Engineer: How does a nanobody grip a helical surface where leucines and tryptophans sit among long, charged side chains? It has to cover the greasy parts without stranding the charges. The target is a reverse transcriptase zinc-binding domain-containing protein from Brachypodium distachyon.

Target: MAWLHDEGLSEDATCPLCNQELETIDHLLQCPFSRSLWFDALSIFGWGFWTPSPLATLKCWWTDFLSIRGPARKKASSVVLLILREIWLERNCLIFRNIDRPRHIILDGIRLEVARWKEVGLLRD

Starting nanobody: QVQLQESGGGLVQPGGSLRLSCAASGSTSGILLMGWYRQPPGKQREWVATIFIDGVIDYADSVKGRFAISRDNAKNTVYLQMNDLKPEDTAVYYCNALDLDGESWGQGTQVTVSS

A model of the two together, with the target as the first chain:
């Protein structure tokens, strides 16, 4: 059990995001905390239907998402990376800084970054 | 799995500089981010800096403006340039990577800032 757990760091390998099950890499997608954040963040773009399922694996879901063809691919990839980054950073805040950020703060951060992208011409729609 | 190898640690005087390197090998095509952590003597491991696959960078407040993370994509290597080093920067520095199969850690490199 070493993919998200530092060797010898903790006997409690419970996911710090949801506090319900052992942490796996897939908890960046499938755990109740992550799925709720994915839904809310993707819904900003009308993409709530792309929310990872409770059985999603990072490898399969990421590969499927990157297989999108056409003009939306770059925008979708950027948005997905932003959301994944914010979940990863919250996980790190919980483990390494003992800081728990409210969900609305995380979502506001995502909204602000998207607004900044639009201002500098990285996201045009 | 990704394997990580750090280098560049050592002894340096306060105000000095060091550059750490972390080379990733193995199945590197799925790396989403790489970063640096440190464990000061007798303290818990703490986050230092992260660079994402798309080039976005974030730093801990304690090192912002003094440390710079960078990446050479062709070599799957990240660097940590550490300037204006202080005694409180003394720690074992660990490289970290997240890929689609999980999180990987290096063995650590000692940085000592002392007179």
């Amino acid at each position: 059990m070493a993919w998200l757990h530092d060797e010898g760091l903790s006997e409690d390998a419970t996911c710090p995001l949801c506090n319900q099950e052992l942490e796996t890499i897939d908890h960046l997608l499938q755990c109740p905390f992550s799925r709720s954040l994915w839904f809310d963040a993707l819904s900003i773009f009308g993409w709530g239907f792309w929310t990872p399922s409770p059985l999603a694996t990072l490898k399969c879901w990421w590969t499927d998402f990157l297989s999108i063809r056409g003009p939306a691919r770059k925008k979708a990839s950027s948005v997905v990376l932003l959301i994944l980054r914010e979940i990863w950073l919250e996980r790190n805040c919980l483990i390494f800084r003992n800081i728990d950020r409210p969900r609305h703060i995380i979502l506001d951060g995502i909204r602000l970054e998207v607004a900044r992208w639009k201002e500098v011409g990285l996201l045009r729609d | 799995q990704v394997q990580l190898q750090e280098s560049g640690g050592g002894l340096v005087q306060p105000g000095g500089s060091l550059r750490l390197s972390c080379a990733a090998s193995g199945s590197t095509s799925g790396i989403l981010l790489m970063g640096w952590y440190r464990q000061p003597p007798g303290k818990q491991r703490e986050w230092v800096a992260t660079i994402f696959i798309d080039g976005v960078i974030d730093y801990a407040d304690s090192v912002k403006g003094r440390f710079a993370i960078s990446r050479d994509n062709a070599k799957n290597t990240v660097y940590l340039q550490m300037n204006d080093l202080k005694p409180e920067d003394t720690a074992v520095y660990y490289c970290n990577a997240l890929d689609l199969d999980g999180e990987s850690w290096g063995q650590g490199t000692q940085v000592t800032v002392s007179s």

Analyst: Every structure and binding outcome here comes from prediction, with nothing measured. Numbering runs sequentially along each chain, without an antibody scheme. Initially, the binder's L32 and L100 meet target W62, its L33, F52 and L98 meet W88, and its framework covers F96. Binder E103 pairs with target R91.

Engineer: What happens with V56→W in CDR2 and E103→P in CDR3?

Analyst: The pair probably underperforms in silico. Tryptophan keeps valine's contact with target R85 and reaches L89. Proline touches target W3, but gives up glutamate's packing on W88 and its salt bridge to R91. That loss may outweigh the gains, though neither substitution is isolated.

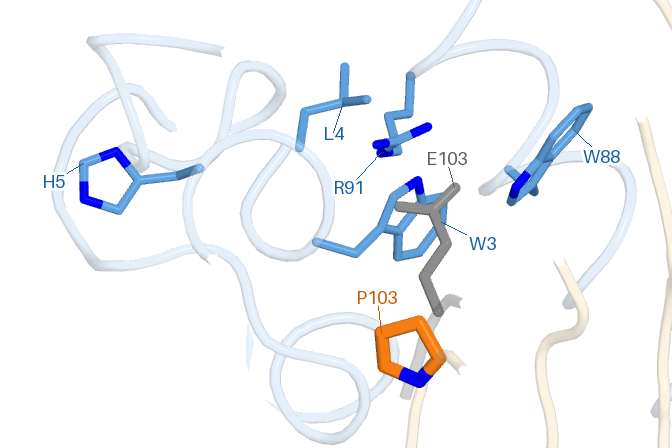
E103→P is shown with target W3, W88 and R91, with the old side chain gray, the new one orange and target residues blue. Here and below, any dashes link polar atoms that lie close in one sampled model; the description keeps to bonds found in a majority of the models.

Engineer: How does D99→L in CDR3 fare?

Analyst: It scores below the parent sequence, meaning the best design so far, which is still the start. Leucine, like aspartate, only grazes target I25 and L58, so the added hydrophobic surface finds little to cover. Meanwhile, binder E103 loses W88 and R91.

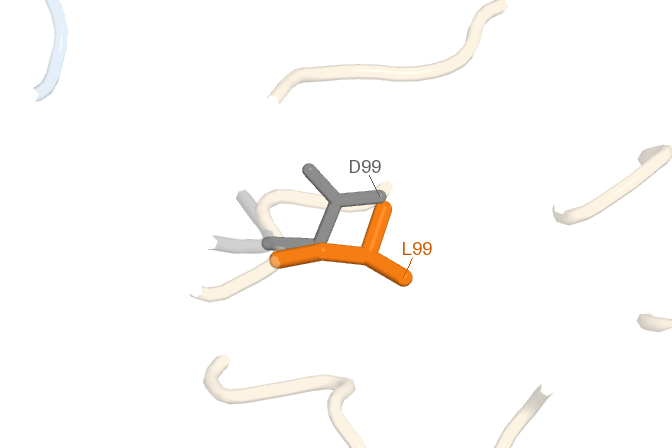
D99→L is shown, with no target residue close enough to draw.

Engineer: And D99→V?

Analyst: This too is predicted to diminish binding. Valine stays just as peripheral, and binder E103 again loses both partners, while Y37 comes off target F96. Since both replacements disturb E103, the aspartate may help hold the loop's shape.

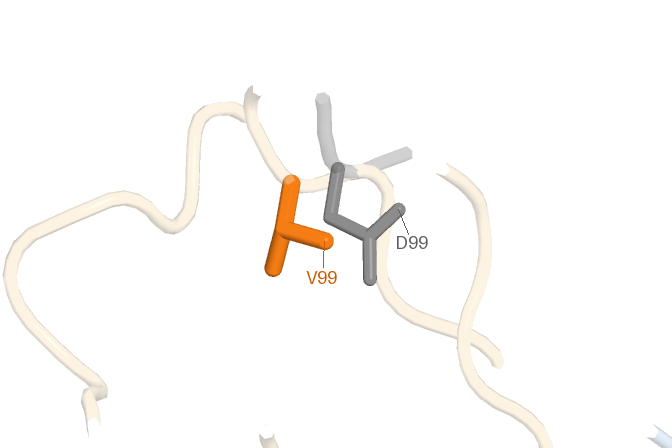
D99→V is shown, with no target residue within drawing range.

Engineer: What about L32→F in CDR1 with G102→P in CDR3?

Analyst: They underperform badly in silico, leaving no reliable pose. In the parent sequence, the leucine rests on target W62 and the glycine skims I25. A ring could crowd the former site, or proline could restrict the loop, but this trial cannot separate the two.

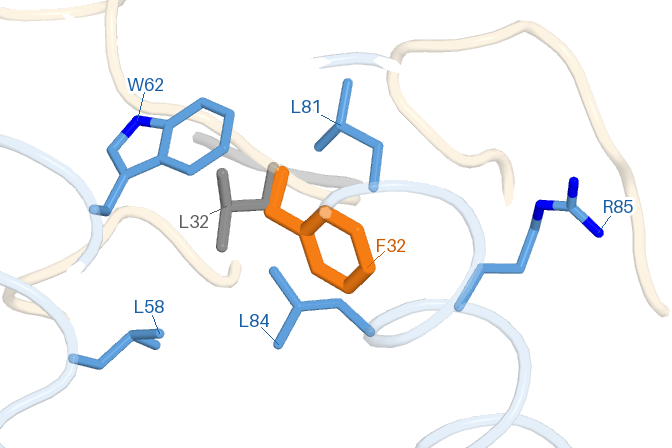
L32→F is shown with target L58, W62, L81, L84 and R85.

Engineer: What does D54→T do in CDR2?

Analyst: It is expected to reduce affinity. Both residues lie against target L81. Binder E103 loses its packing on W88 while D58 gains a salt bridge to R85, but the local contacts offer no clear explanation.

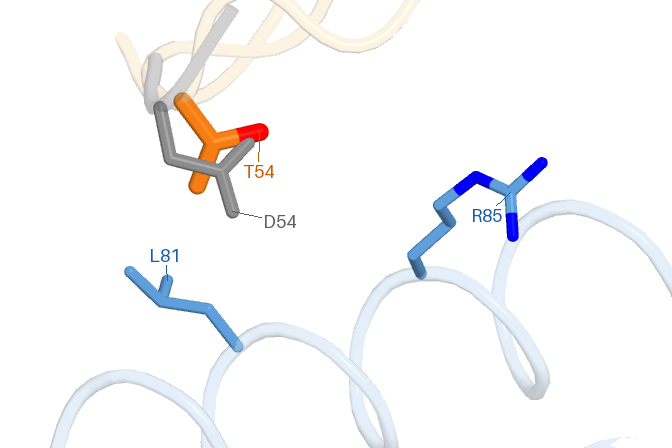
D54→T is shown with target L81 and R85.

Engineer: And L33→Y in CDR1?

Analyst: The variant scores far below the parent sequence, and its placement becomes uncertain. Leucine sits against target W88. Tyrosine's longer, rigid, hydroxyl-tipped side chain plausibly cannot fit that space.

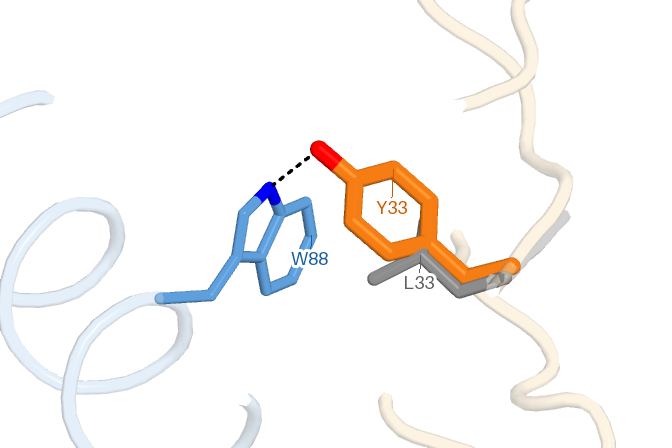
L33→Y is shown with target W88.

Engineer: What comes of L100→V in CDR3?

Analyst: It is predicted to boost binding and joins the parent sequence. Valine keeps leucine's contacts with target L58, K59 and W62, and binder L32 now reaches L58 as well. The shorter hydrophobic side chain may let the two loops settle more snugly around this patch.

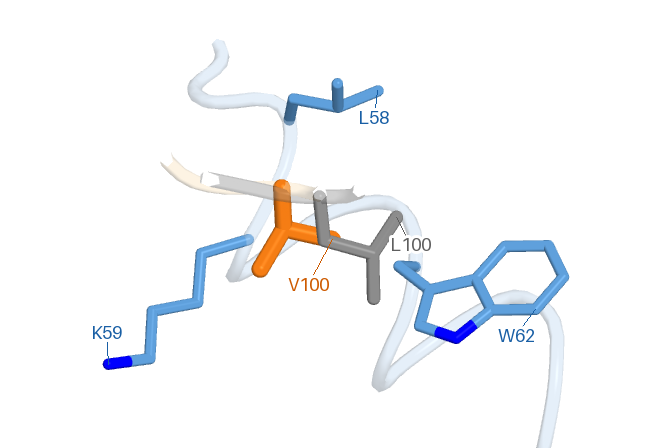
L100→V is shown with target L58, K59 and W62.

Engineer: How about F52→V with D58→S, both in CDR2?

Analyst: Together they outperform the parent sequence in silico, and both carry forward. Phenylalanine lay across target R85, W88 and L89, whereas valine meets L81 and R85. Aspartate scarcely reached L89, whereas serine hydrogen-bonds to R85. The binder also shifts, bringing its L32 onto target L84, L33 onto R85 and Q44 onto R97, while its V56 leaves R85. Removing the ring may permit this reseating, but the credit belongs to the pair.

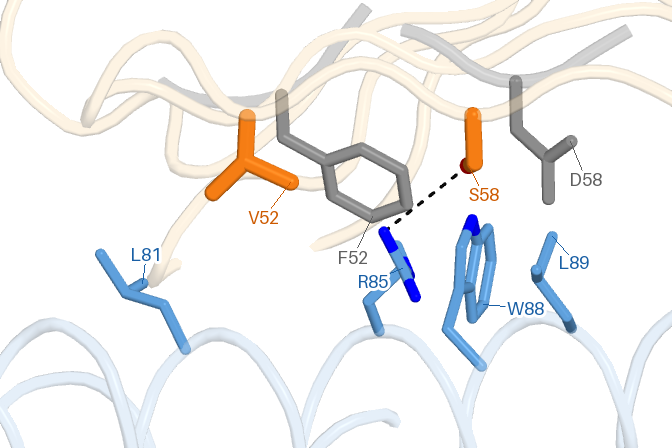
F52→V and D58→S are shown with target L81, R85, W88 and L89.

Engineer: What follows from L33→V in CDR1 with G102→A in CDR3?

Analyst: Predicted binding drops sharply, with no dependable pose. Leucine now packs against target R85 and W88, and valine may be too short to do so. Alanine could also constrain the backbone where glycine brushes I25.

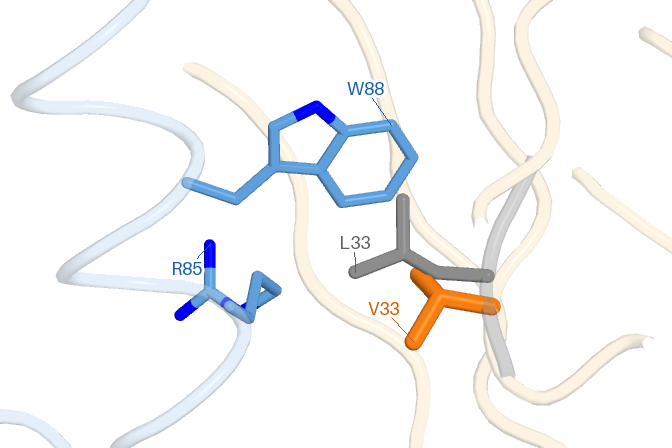
L33→V is shown with target R85 and W88.

Engineer: And L32→M in CDR1 with D101→E in CDR3?

Analyst: This variant is predicted to bind more weakly. Methionine retains target L58, W62 and L84, and glutamate retains the salt bridge to K59, though binder N96 slips off W88. Longer, more flexible side chains may cost more to order without gaining partners, but the contacts say little.

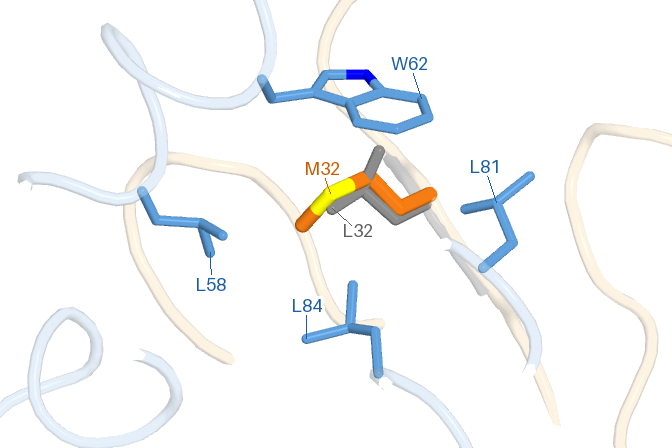
L32→M is shown with target L58, W62, L81 and L84.

Engineer: What about L33→I in CDR1 with T50→H in CDR2?

Analyst: The combination is expected to enhance affinity, and the parent sequence takes on both. Isoleucine keeps target R85 and W88 and adds L84. Threonine only packed against R85, while histidine also hydrogen-bonds to it and reaches L89. That suits an arginine, which offers both a greasy stem and a polar tip, although either substitution could supply the gain.

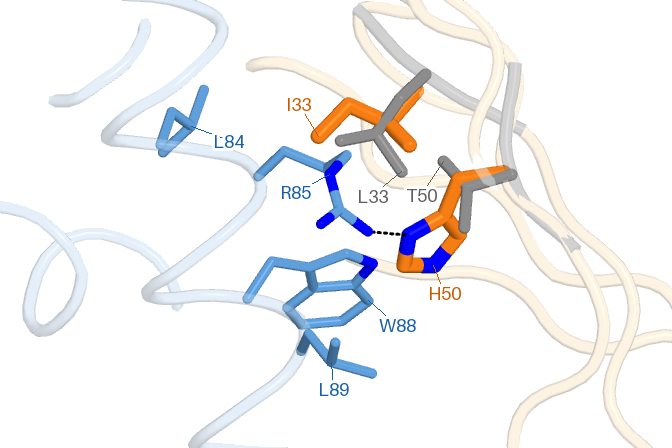
L33→I and T50→H are shown with target L84, R85, W88 and L89.

Engineer: How does V100→S in CDR3 turn out?

Analyst: It scores far below the parent sequence and yields no trustworthy pose. Valine covers target L58, K59 and W62. Serine is smaller and polar, so this patch appears to need a hydrophobic partner as well as a compact one.

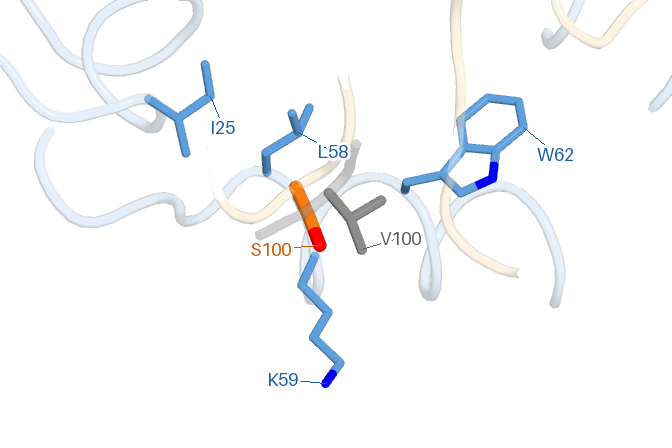
V100→S is laid onto the earlier design's pose, with target I25, L58, K59 and W62.

Engineer: And I33→T in CDR1 with D54→G in CDR2?

Analyst: Affinity is expected to fall steeply, and the prediction cannot place the binder reliably. Threonine puts a hydroxyl where isoleucine meets target L84, R85 and W88. Glycine removes a side chain that packs on L81 and by now hydrogen-bonds to S78. Either could be costly.

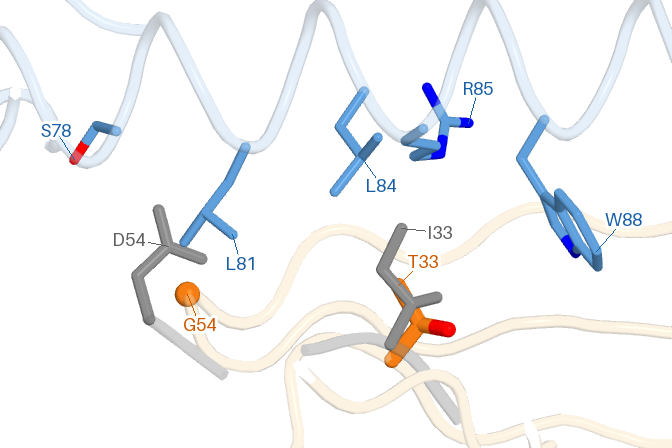
I33→T and D54→G are shown with target S78, L81, L84, R85 and W88.

Engineer: What happens with H50→R in CDR2 and V100→I in CDR3?

Analyst: They heavily underperform in silico, without a credible pose. Arginine replaces the histidine bonded to target R85, potentially bringing like charges together. Isoleucine adds bulk by target L58, K59 and W62. Leucine held a pose at that position earlier, so repulsion is the likelier suspect, but this remains an inference.

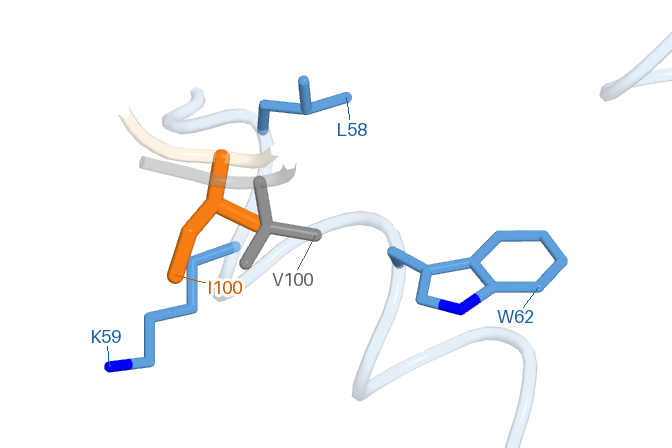
V100→I is laid onto the earlier design's pose, with target L58, K59 and W62.

Engineer: What does G102→L in CDR3 do?

Analyst: It is predicted to diminish binding. Leucine makes only the same glancing contact with target I25, and binder H50 loses its hydrogen bond to R85. Glycine may offer useful backbone freedom, which would also fit the paired proline and alanine results.

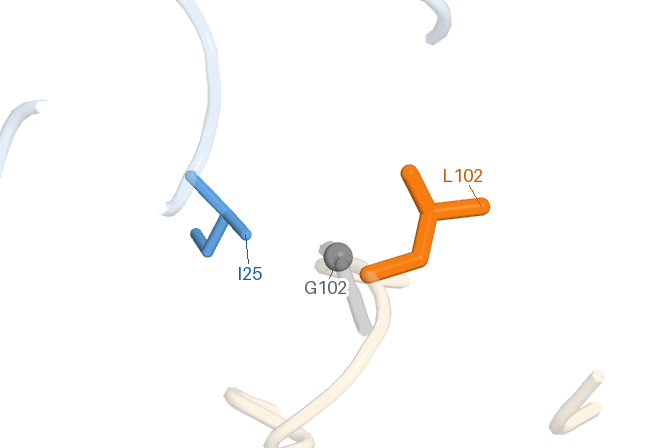
G102→L is shown with target I25.

Engineer: And I33→K in CDR1 with L98→Y in CDR3?

Analyst: The variant is predicted to bind far more weakly, with its pose unresolved. Lysine brings positive charge to where isoleucine meets target L84, R85 and W88. Tyrosine must fit where leucine nestles among target I25, L28, L58, L84 and W88. Both look ill suited, and their effects cannot be separated.

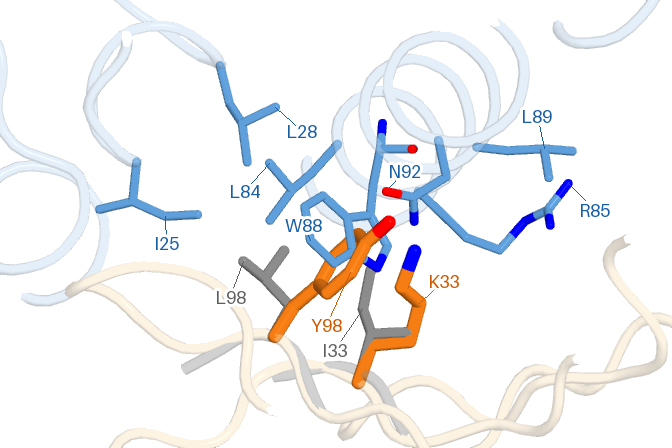
L98→Y and I33→K are laid onto the earlier design's pose, with target I25, L28, L84, R85 and W88.

Engineer: Which design comes out best overall?

Analyst: The one carrying L33→I, T50→H, F52→V, D58→S and L100→V. It scores far above the start, with a confidently predicted interface.

Final nanobody: QVQLQESGGGLVQPGGSLRLSCAASGSTSGILIMGWYRQPPGKQREWVAHIVIDGVISYADSVKGRFAISRDNAKNTVYLQMNDLKPEDTAVYYCNALDVDGESWGQGTQVTVSS

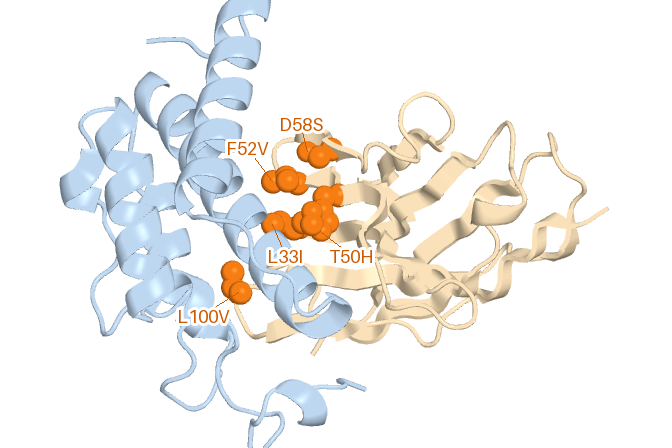
The whole final complex is shown with the target pale blue, the binder pale orange and side chains that differ from the start as orange spheres.

Engineer: So what does this target want from a binder?

Analyst: The predictions favor medium or small aliphatic side chains at the center. The binder's I33 and L98 cover target L84 and W88, its L32 and V100 cover L58 and W62, and its V52 and I53 cover L81. Its framework residues Q44, R45 and W105 lie against target F96.

Around these, they favor polar partners: binder H50 for target R85, D54 for S78, N96 for W88 and Y37 for N92. Acidic E46, D101 and E103 on the binder meet target R97, K59 and R91, respectively. Binder D99 and G102 seem worth keeping despite hardly touching the target.

The clearest things to avoid are tyrosine at binder position 33, serine at 100, threonine at 54, and hydrophobic replacements at 99 or 102. On evidence from paired substitutions only, the predictions also discourage aromatic rings at binder positions 32 and 98, a smaller or polar residue at 33, and positive charge facing target R85.